The target is a peptidyl-prolyl cis-trans isomerase from the FCB group of bacteria.

Target sequence: MGPRPRMVVETDGGEIVVVLAADEAPQTVTTLAEYIEAGHFDGVPFHRVIPNFVAQGGDVVFGDGSGTPGARLTSEFTQIPFVRGVVGMASSGKDTEGSQFFFTHSPQFHLDGAYTAFGWVESGEDAMDRIQPADRIVSVRWMPDPELGGR

Starting binder sequence: SEEDIEEALEELEEVMKEFEELKEKGVVDVNESIGKVMEYFNKLFEVAEENGEESDFLKELKDRKDDFSSKLMDSDSEEEDEEILDEFVDDFLG

Predicted structure:
């Protein structure tokens, strides 16, 4: 997968390309790759969208934020600061992550060290801004790190 | 300047008073109100950064905004979001 694979999130408002920090949050990125390959994010709503703050989705169990998949993840508190476009894992405290993730619409630096920041939007910030409550993830695709060469 | 900071603060307070008015009328959109509060905090801190100003007041304001944001991240419902916003606005304007 290399240190910087991508997840390509297709929404009704367009495509969002997220760089994944596999070298900084390897367990998180590996688990997301499994959900993506299994198609578990397809059709899942963005159940919590607050303008100028966050857009959160990815509850693969119930779609409403109350779902927890079987195994919880270990928090991987990276050095990636929560600036606009950074993507983090939702949690109820350390080591409680499931499948839910959120985009940040604006700097939220107080989340640094409290949430796993595992990636950032490379393109599609306009599509990120267009996400509305109950919009759905149309699909998510995995892309290997483009710097790996020839795959 | 300090005058630019005061103007940005007044705008933020106006947004908070608008929330109180809409809530009293029973027509509040909680997510829209939170979004406006976040927008005007962002404007306030951008103005402070551009002016190179740092004070105990601005640090305290940032801490209060950060606590507010953290509570919202832990919230599970719009009703809880409204309570968090209501408490924050009451404390901020009081």
């Amino acid at each position: 997968m290399g240190p910087r694979p991508r997840m390509v999130v297709e929404t009704d408002g367009g495509e969002i390309v997220v760089v994944l920090a596999a070298d900084e949050a390897p367990q998180t990125v590996t688990t997301l790759a499994e959900y993506i390959e299994a198609g578990h994010f397809d059709g899942v709503p963005f159940h919590r969208v607050i303008p100028n703050f966050v857009a959160q989705g990815g509850d693969v169990v119930f779609g409403d934020g109350s779902g927890t998949p079987g195994a919880r993840l270990t928090s991987e508190f990276t050095q990636i600061p929560f600036v606009r476009g950074v993507v983090g894992m939702a949690s109820s405290g350390k080591d409680t992550e499931g499948s839910q993730f959120f985009f940040t619409h604006s700097p939220q630096f107080h989340l640094d060290g409290a949430y796993t920041a595992f990636g950032w939007v490379e393109s599609g910030e306009d599509a990120m801004d267009r996400i509305q409550p109950a919009d759905r993830i149309v699909s998510v695709r995995w892309m290997p790190d483009p710097e790996l060469g020839g795959r | 300047s300090e005058e630019d900071i005061e103007e940005a603060l007044e705008e933020l307070e106006e947004v908070m008073k608008e929330f109180e008015e809409l809530k009293e009328k029973g027509v509040v959109d909680v997510n829209e109100s939170i979004g406006k509060v976040m927008e005007y905090f962002n404007k306030l801190f951008e103005v402070a950064e551009e002016n190179g100003e740092e004070s105990d007041f601005l640090k305290e304001l940032k801490d209060r905004k950060d606590d507010f944001s953290s509570k919202l991240m832990d919230s599970d419902s719009e009703e809880e979001d409204e309570e968090i916003l209501d408490e924050f606005v009451d404390d901020f304007l009081g």

All structures and binding effects described here are computed, not measured in a laboratory.

## Design 1

Would changing the binder's Asp66 to Tyr and Met73 to Val weaken binding?

Prediction: Yes, greatly, and the binder cannot be placed reliably. In the starting design, our baseline, both sit in helix 3. Asp66 hydrogen-bonds to target His110, while Met73 nestles among target Phe53, Phe102, Leu111 and Tyr115. Valine may be too short for that hydrophobic pocket.

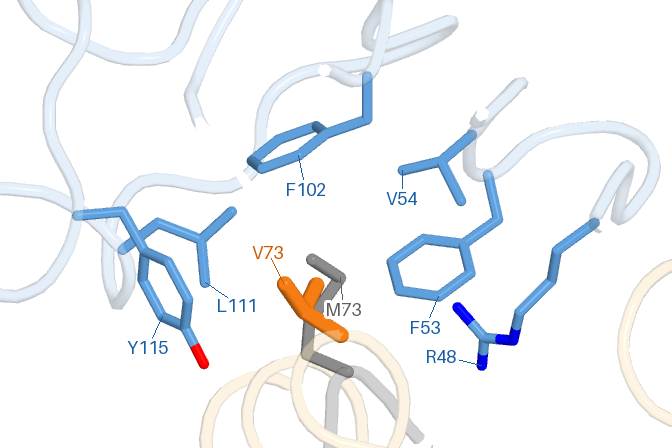
Met73 to Val near target Phe53, Phe102, Leu111 and Tyr115, with the old side chain gray, the new one orange and target residues blue. The close-ups each come from a single predicted structure, whose polar contacts are dashed; only those that persist from model to model count as bonds in the text.

## Design 2

Is binding worse or better with Leu72 to Met and Met73 to Arg?

Prediction: Much worse, with no dependable placement. Baseline Leu72 rests on target Phe53, and its backbone hydrogen-bonds to target Arg48. Next door, Arg73 would bring charge into the hydrophobic pocket, a likely cost.

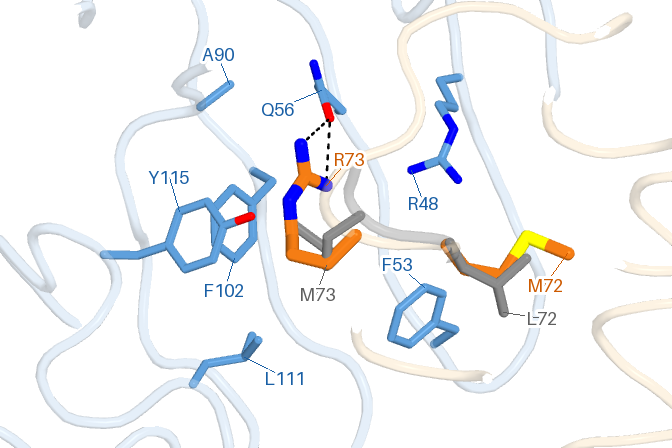
Leu72 to Met and Met73 to Arg, with target Arg48, Phe53 and Phe102.

## Design 3

What should we expect from Glu39 to His and Asp76 to Lys?

Prediction: Probably improved binding, making this the baseline. Position 39, in helix 2, only grazes target Asn52 before and after. In a binder loop, Lys76 hydrogen-bonds to target Ser92, where aspartate had no lasting contact. Lysine's reach may help, though neither change is tested alone.

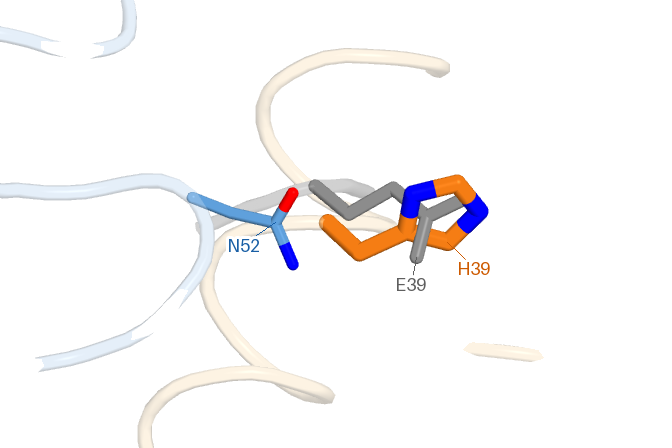
Glu39 to His beside target Asn52.

## Design 4

Would Asn31 to Arg with Asp66 to His bind less well than the baseline?

Prediction: Yes, less well. Asn31, in helix 2, skims target Val49, Ile50 and Pro51; arginine sits near target Arg48, where like charges probably repel. His66 touches target His110 without aspartate's hydrogen bond, and binder Lys65 loses its bond to target Gln108.

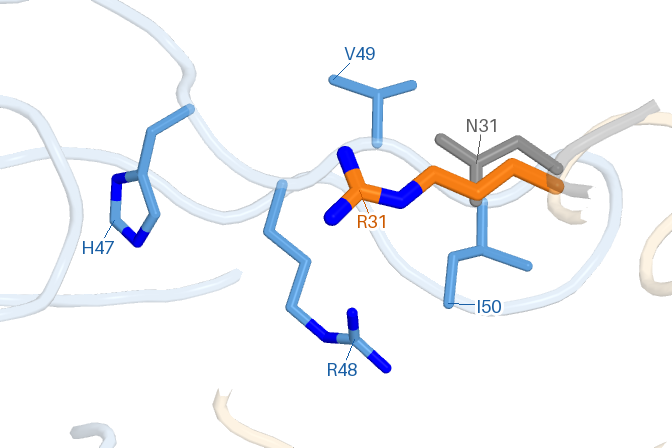
Asn31 to Arg near target Arg48, Val49 and Ile50.

## Design 5

Do Ser69 to Tyr and Leu72 to Phe make binding worse or better?

Prediction: Far worse. Phe72 keeps leucine's contacts, but Tyr69 touches only target His110, whereas serine also met Phe53. Binder Met38, Lys65 and Asp66 lose their respective contact with target Asn52 and hydrogen bonds to Gln108 and His110. The added bulk may pry the helices away.

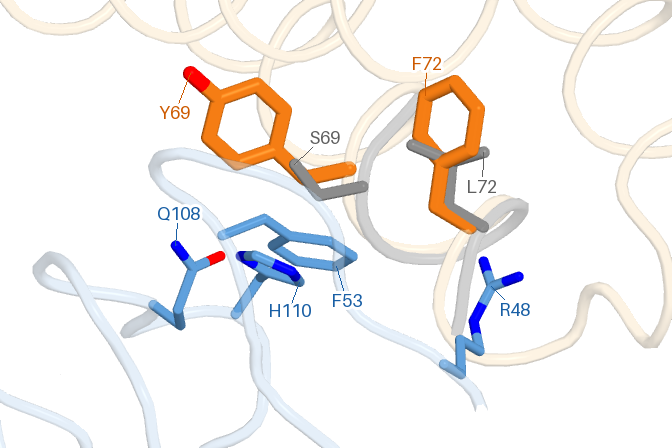
Ser69 to Tyr and Leu72 to Phe, with target Arg48, Phe53 and His110.

## Design 6

What is the likely outcome of Ser70 to Thr and Leu72 to Arg?

Prediction: Probably much weaker binding, with the binder's position uncertain. Ser70 hardly reaches target His110, so suspicion falls on Arg72, which would replace a hydrophobic contact on target Phe53 with positive charge near target Arg48.

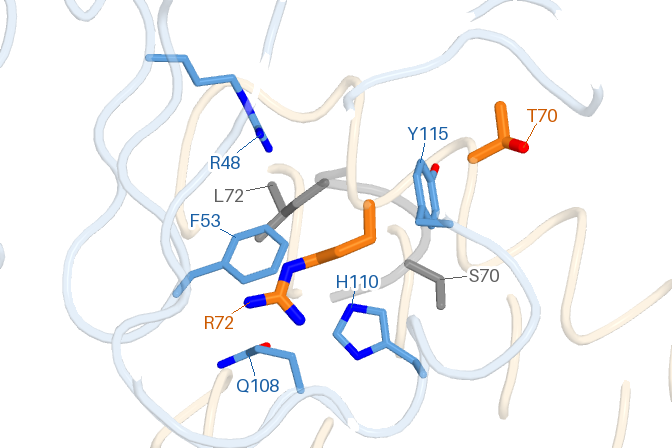
Ser70 to Thr and Leu72 to Arg, with target Arg48, Phe53 and His110.

## Design 7

Would His39 to Lys with Val47 to Tyr weaken binding?

Prediction: No, it would bind better, and both changes enter the baseline. Lys39 lies against target Asn52, which histidine only brushed, perhaps thanks to its long, flexible chain. Position 47, also in helix 2, makes no lasting target contact either way, so contacts cannot explain any part it plays.

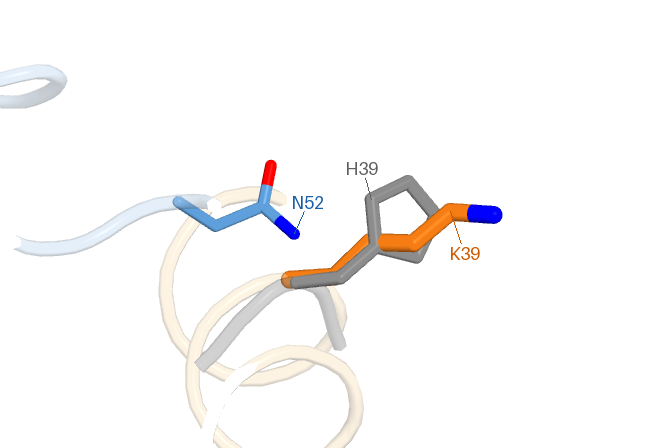
His39 to Lys beside target Asn52.

## Design 8

Is binding worse or better with Gly35 to Met and Lys65 to Ser?

Prediction: Much worse, and no reliable complex emerges. The backbone of Gly35, in helix 2, hydrogen-bonds to target Asn52, an approach that may leave no room for a side chain. Ser65 is probably too short to keep lysine's bond to target Gln108.

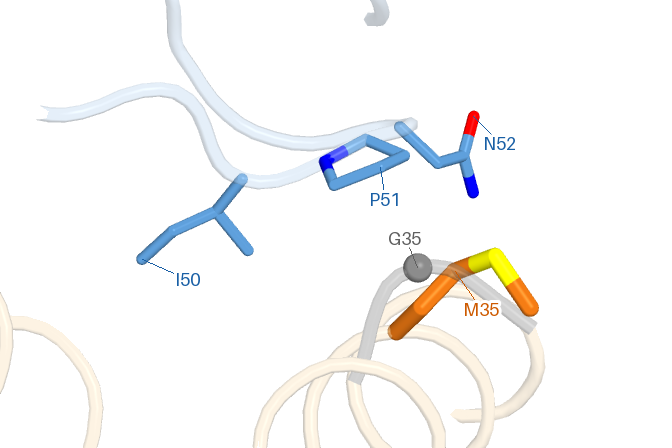
Gly35 to Met near target Ile50, Pro51 and Asn52.

## Design 9

What should follow from Lys65 to Glu and Ser70 to Arg?

Prediction: Probably diminished binding. Arg70 leans on target His110, which serine scarcely touched, but Glu65 gives up the hydrogen bond to target Gln108. The lost bond may outweigh the added contact.

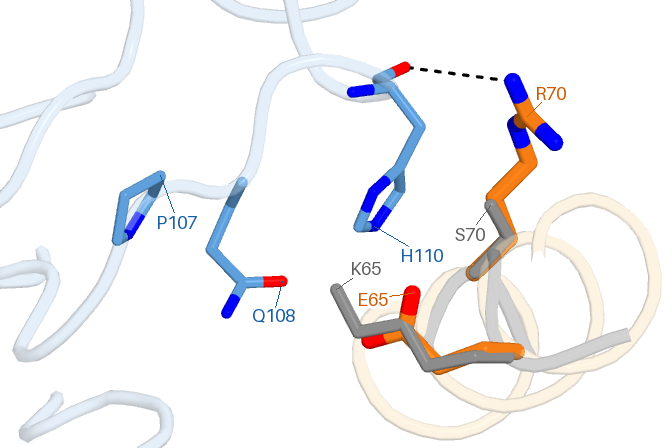
Lys65 to Glu and Ser70 to Arg, with target Gln108 and His110.

## Design 10

Would Lys39 to His with Ser69 to Arg bind less well?

Prediction: Yes, far less well, without a trustworthy placement. Lys39 contacts target Asn52, but an earlier baseline tolerated histidine there, making Arg69 the likelier cause. Like tyrosine, it may overfill serine's space against target Phe53 and His110.

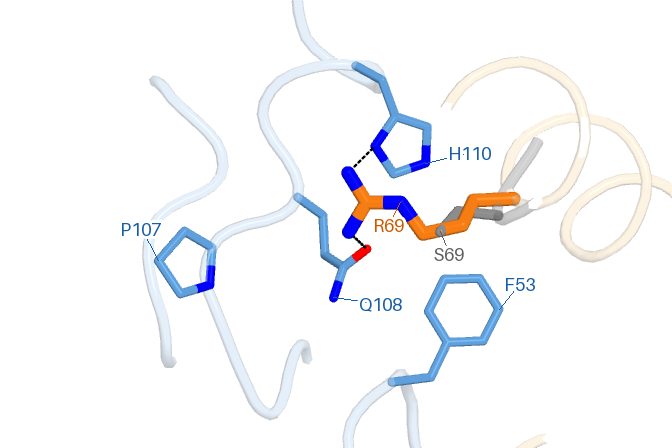
Ser69 to Arg near target Phe53 and His110.

## Design 11

Do the loop changes Ser75 to Leu and Lys76 to Val make binding worse or better?

Prediction: Worse. Ser75 only skirted target Arg48; leucine settles against target Ala90, Ser91 and Ser92. Binder Met73 also gains contact with target Val54 and a backbone hydrogen bond to Tyr115. Val76, however, loses the bond to target Ser92, which may matter more than these gains.

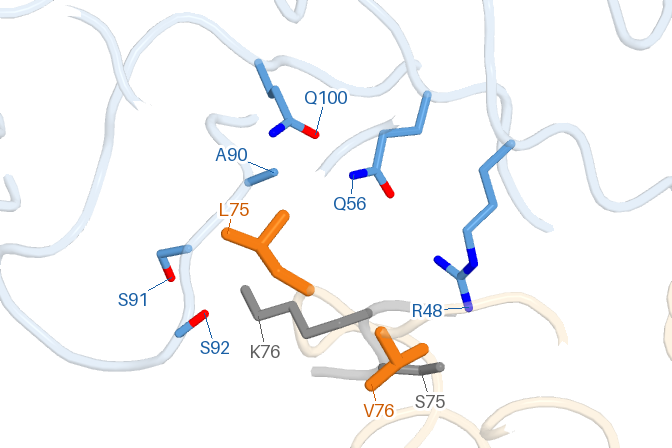
Ser75 to Leu and Lys76 to Val near target Arg48, Ala90, Ser91 and Ser92, with the old binder superimposed on the new pose.

## Design 12

What is the expected outcome of Asp66 to Gln and Asp74 to Trp?

Prediction: Probably much weaker binding. Asp74, in helix 3, hardly met target Tyr115; tryptophan hydrogen-bonds to it and touches target Ser92. Binder Asn31 also bonds to the backbone of target Val49. Gln66 stays against target His110 but loses the hydrogen bond, a possible cause, though contacts alone hardly explain so large a drop.

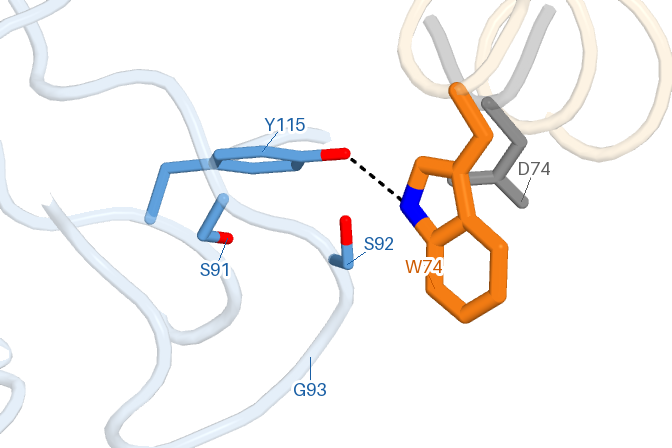
Asp74 to Trp near target Ser92 and Tyr115.

## Design 13

Would Ile34 to Val with Gly35 to Tyr weaken binding?

Prediction: Yes, severely, leaving the binder's placement unresolved. Ile34 rests on target Ile50, and valine would offer less hydrophobic surface. Tyr35, like methionine earlier, may block the backbone's approach to target Asn52.

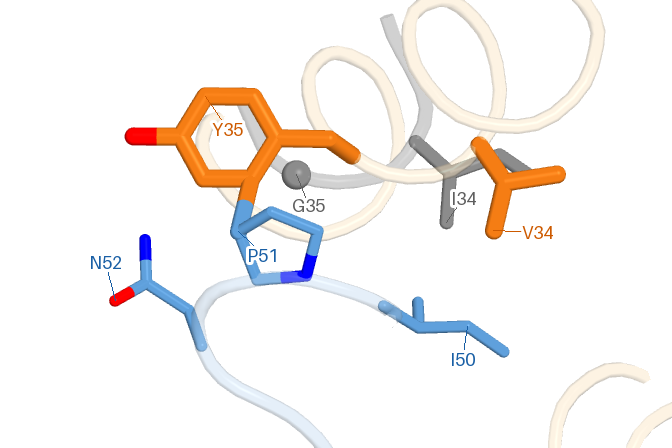
Ile34 to Val and Gly35 to Tyr, with target Ile50, Pro51 and Asn52.

## Design 14

Is binding worse or better with Asn42 to Gln and Asp81 to Tyr?

Prediction: Far worse, with no convincing complex. Asn42, in helix 2, hydrogen-bonds to target Ser106 and the backbone of target Asn52; the longer glutamine may fit poorly. Asp81, in helix 4, forms a salt bridge with target Arg48 that neutral tyrosine cannot make.

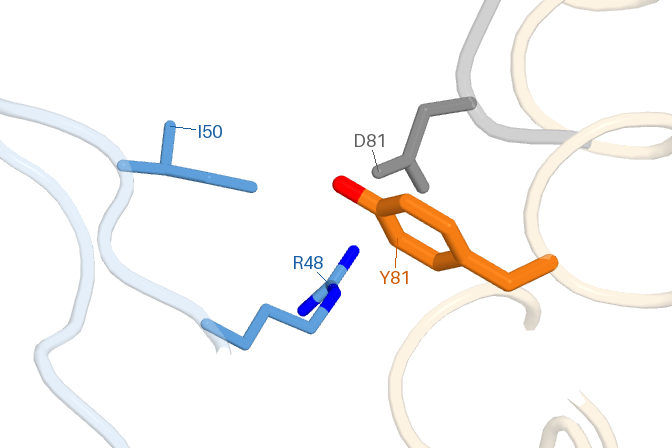
Asp81 to Tyr near target Arg48 and Ile50, with the variant superimposed on the earlier design's pose.

## Design 15

What should we expect from Asn31 to Leu and Glu82 to Leu?

Prediction: Probably improved binding, and both changes are kept. Leu31 presses against target Ile50, which asparagine only skimmed, plausibly extending the hydrophobic contact made by binder Ile34. Position 82, in helix 4, has no lasting target contact with either residue, and its contribution is unknown.

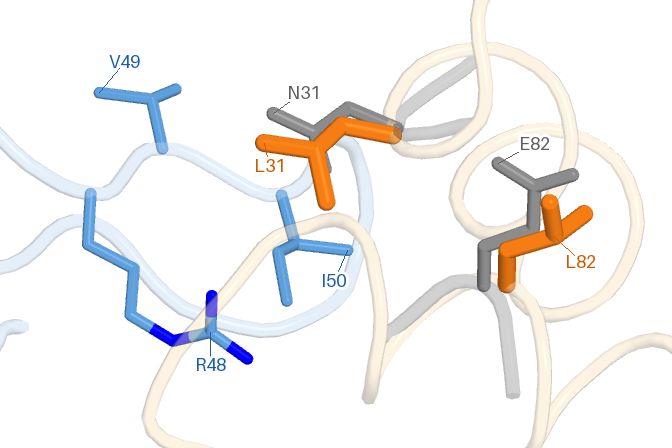
Asn31 to Leu near target Arg48, Val49 and Ile50.

## What the target wants

Design 15 is the best overall, predicted to bind far better than the start through a confidently modelled interface. It carries Leu31, Lys39, Tyr47, Lys76 and Leu82.

Final binder sequence: SEEDIEEALEELEEVMKEFEELKEKGVVDVLESIGKVMKYFNKLFEYAEENGEESDFLKELKDRKDDFSSKLMDSKSEEEDLEILDEFVDDFLG

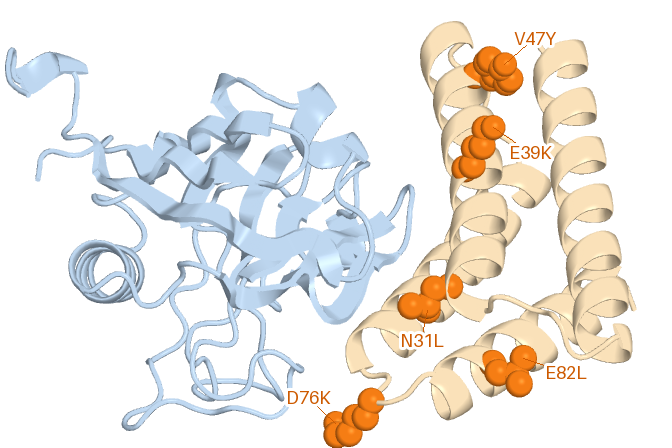
The final complex, with the target pale blue, the binder pale orange and side chains that differ from the start as orange spheres.

Because changes come in pairs, preferences at single positions remain inferences. The predictions favor hydrophobic binder residues on the target's nonpolar surface: Leu31 and Ile34 on Ile50, Met38 and Leu72 on Phe53, and Met73 among Phe53, Phe102, Leu111 and Tyr115. They favor small residues at close approaches: Gly35 at target Asn52, and Ser69 against target Phe53 and His110.

Around these, they favor binder Lys39 against target Asn52, Asn42 bonded to target Asn52 and Ser106, Lys65 to target Gln108, Asp66 to target His110, and Asp81 paired with target Arg48. Binder Lys76 may help, though its bond to target Ser92 is not among the final contacts.

They disfavor bulk at binder positions 35 and 69, positive charge near target Arg48 or in the hydrophobic pocket, and trading established hydrogen bonds for extra contact at the edges.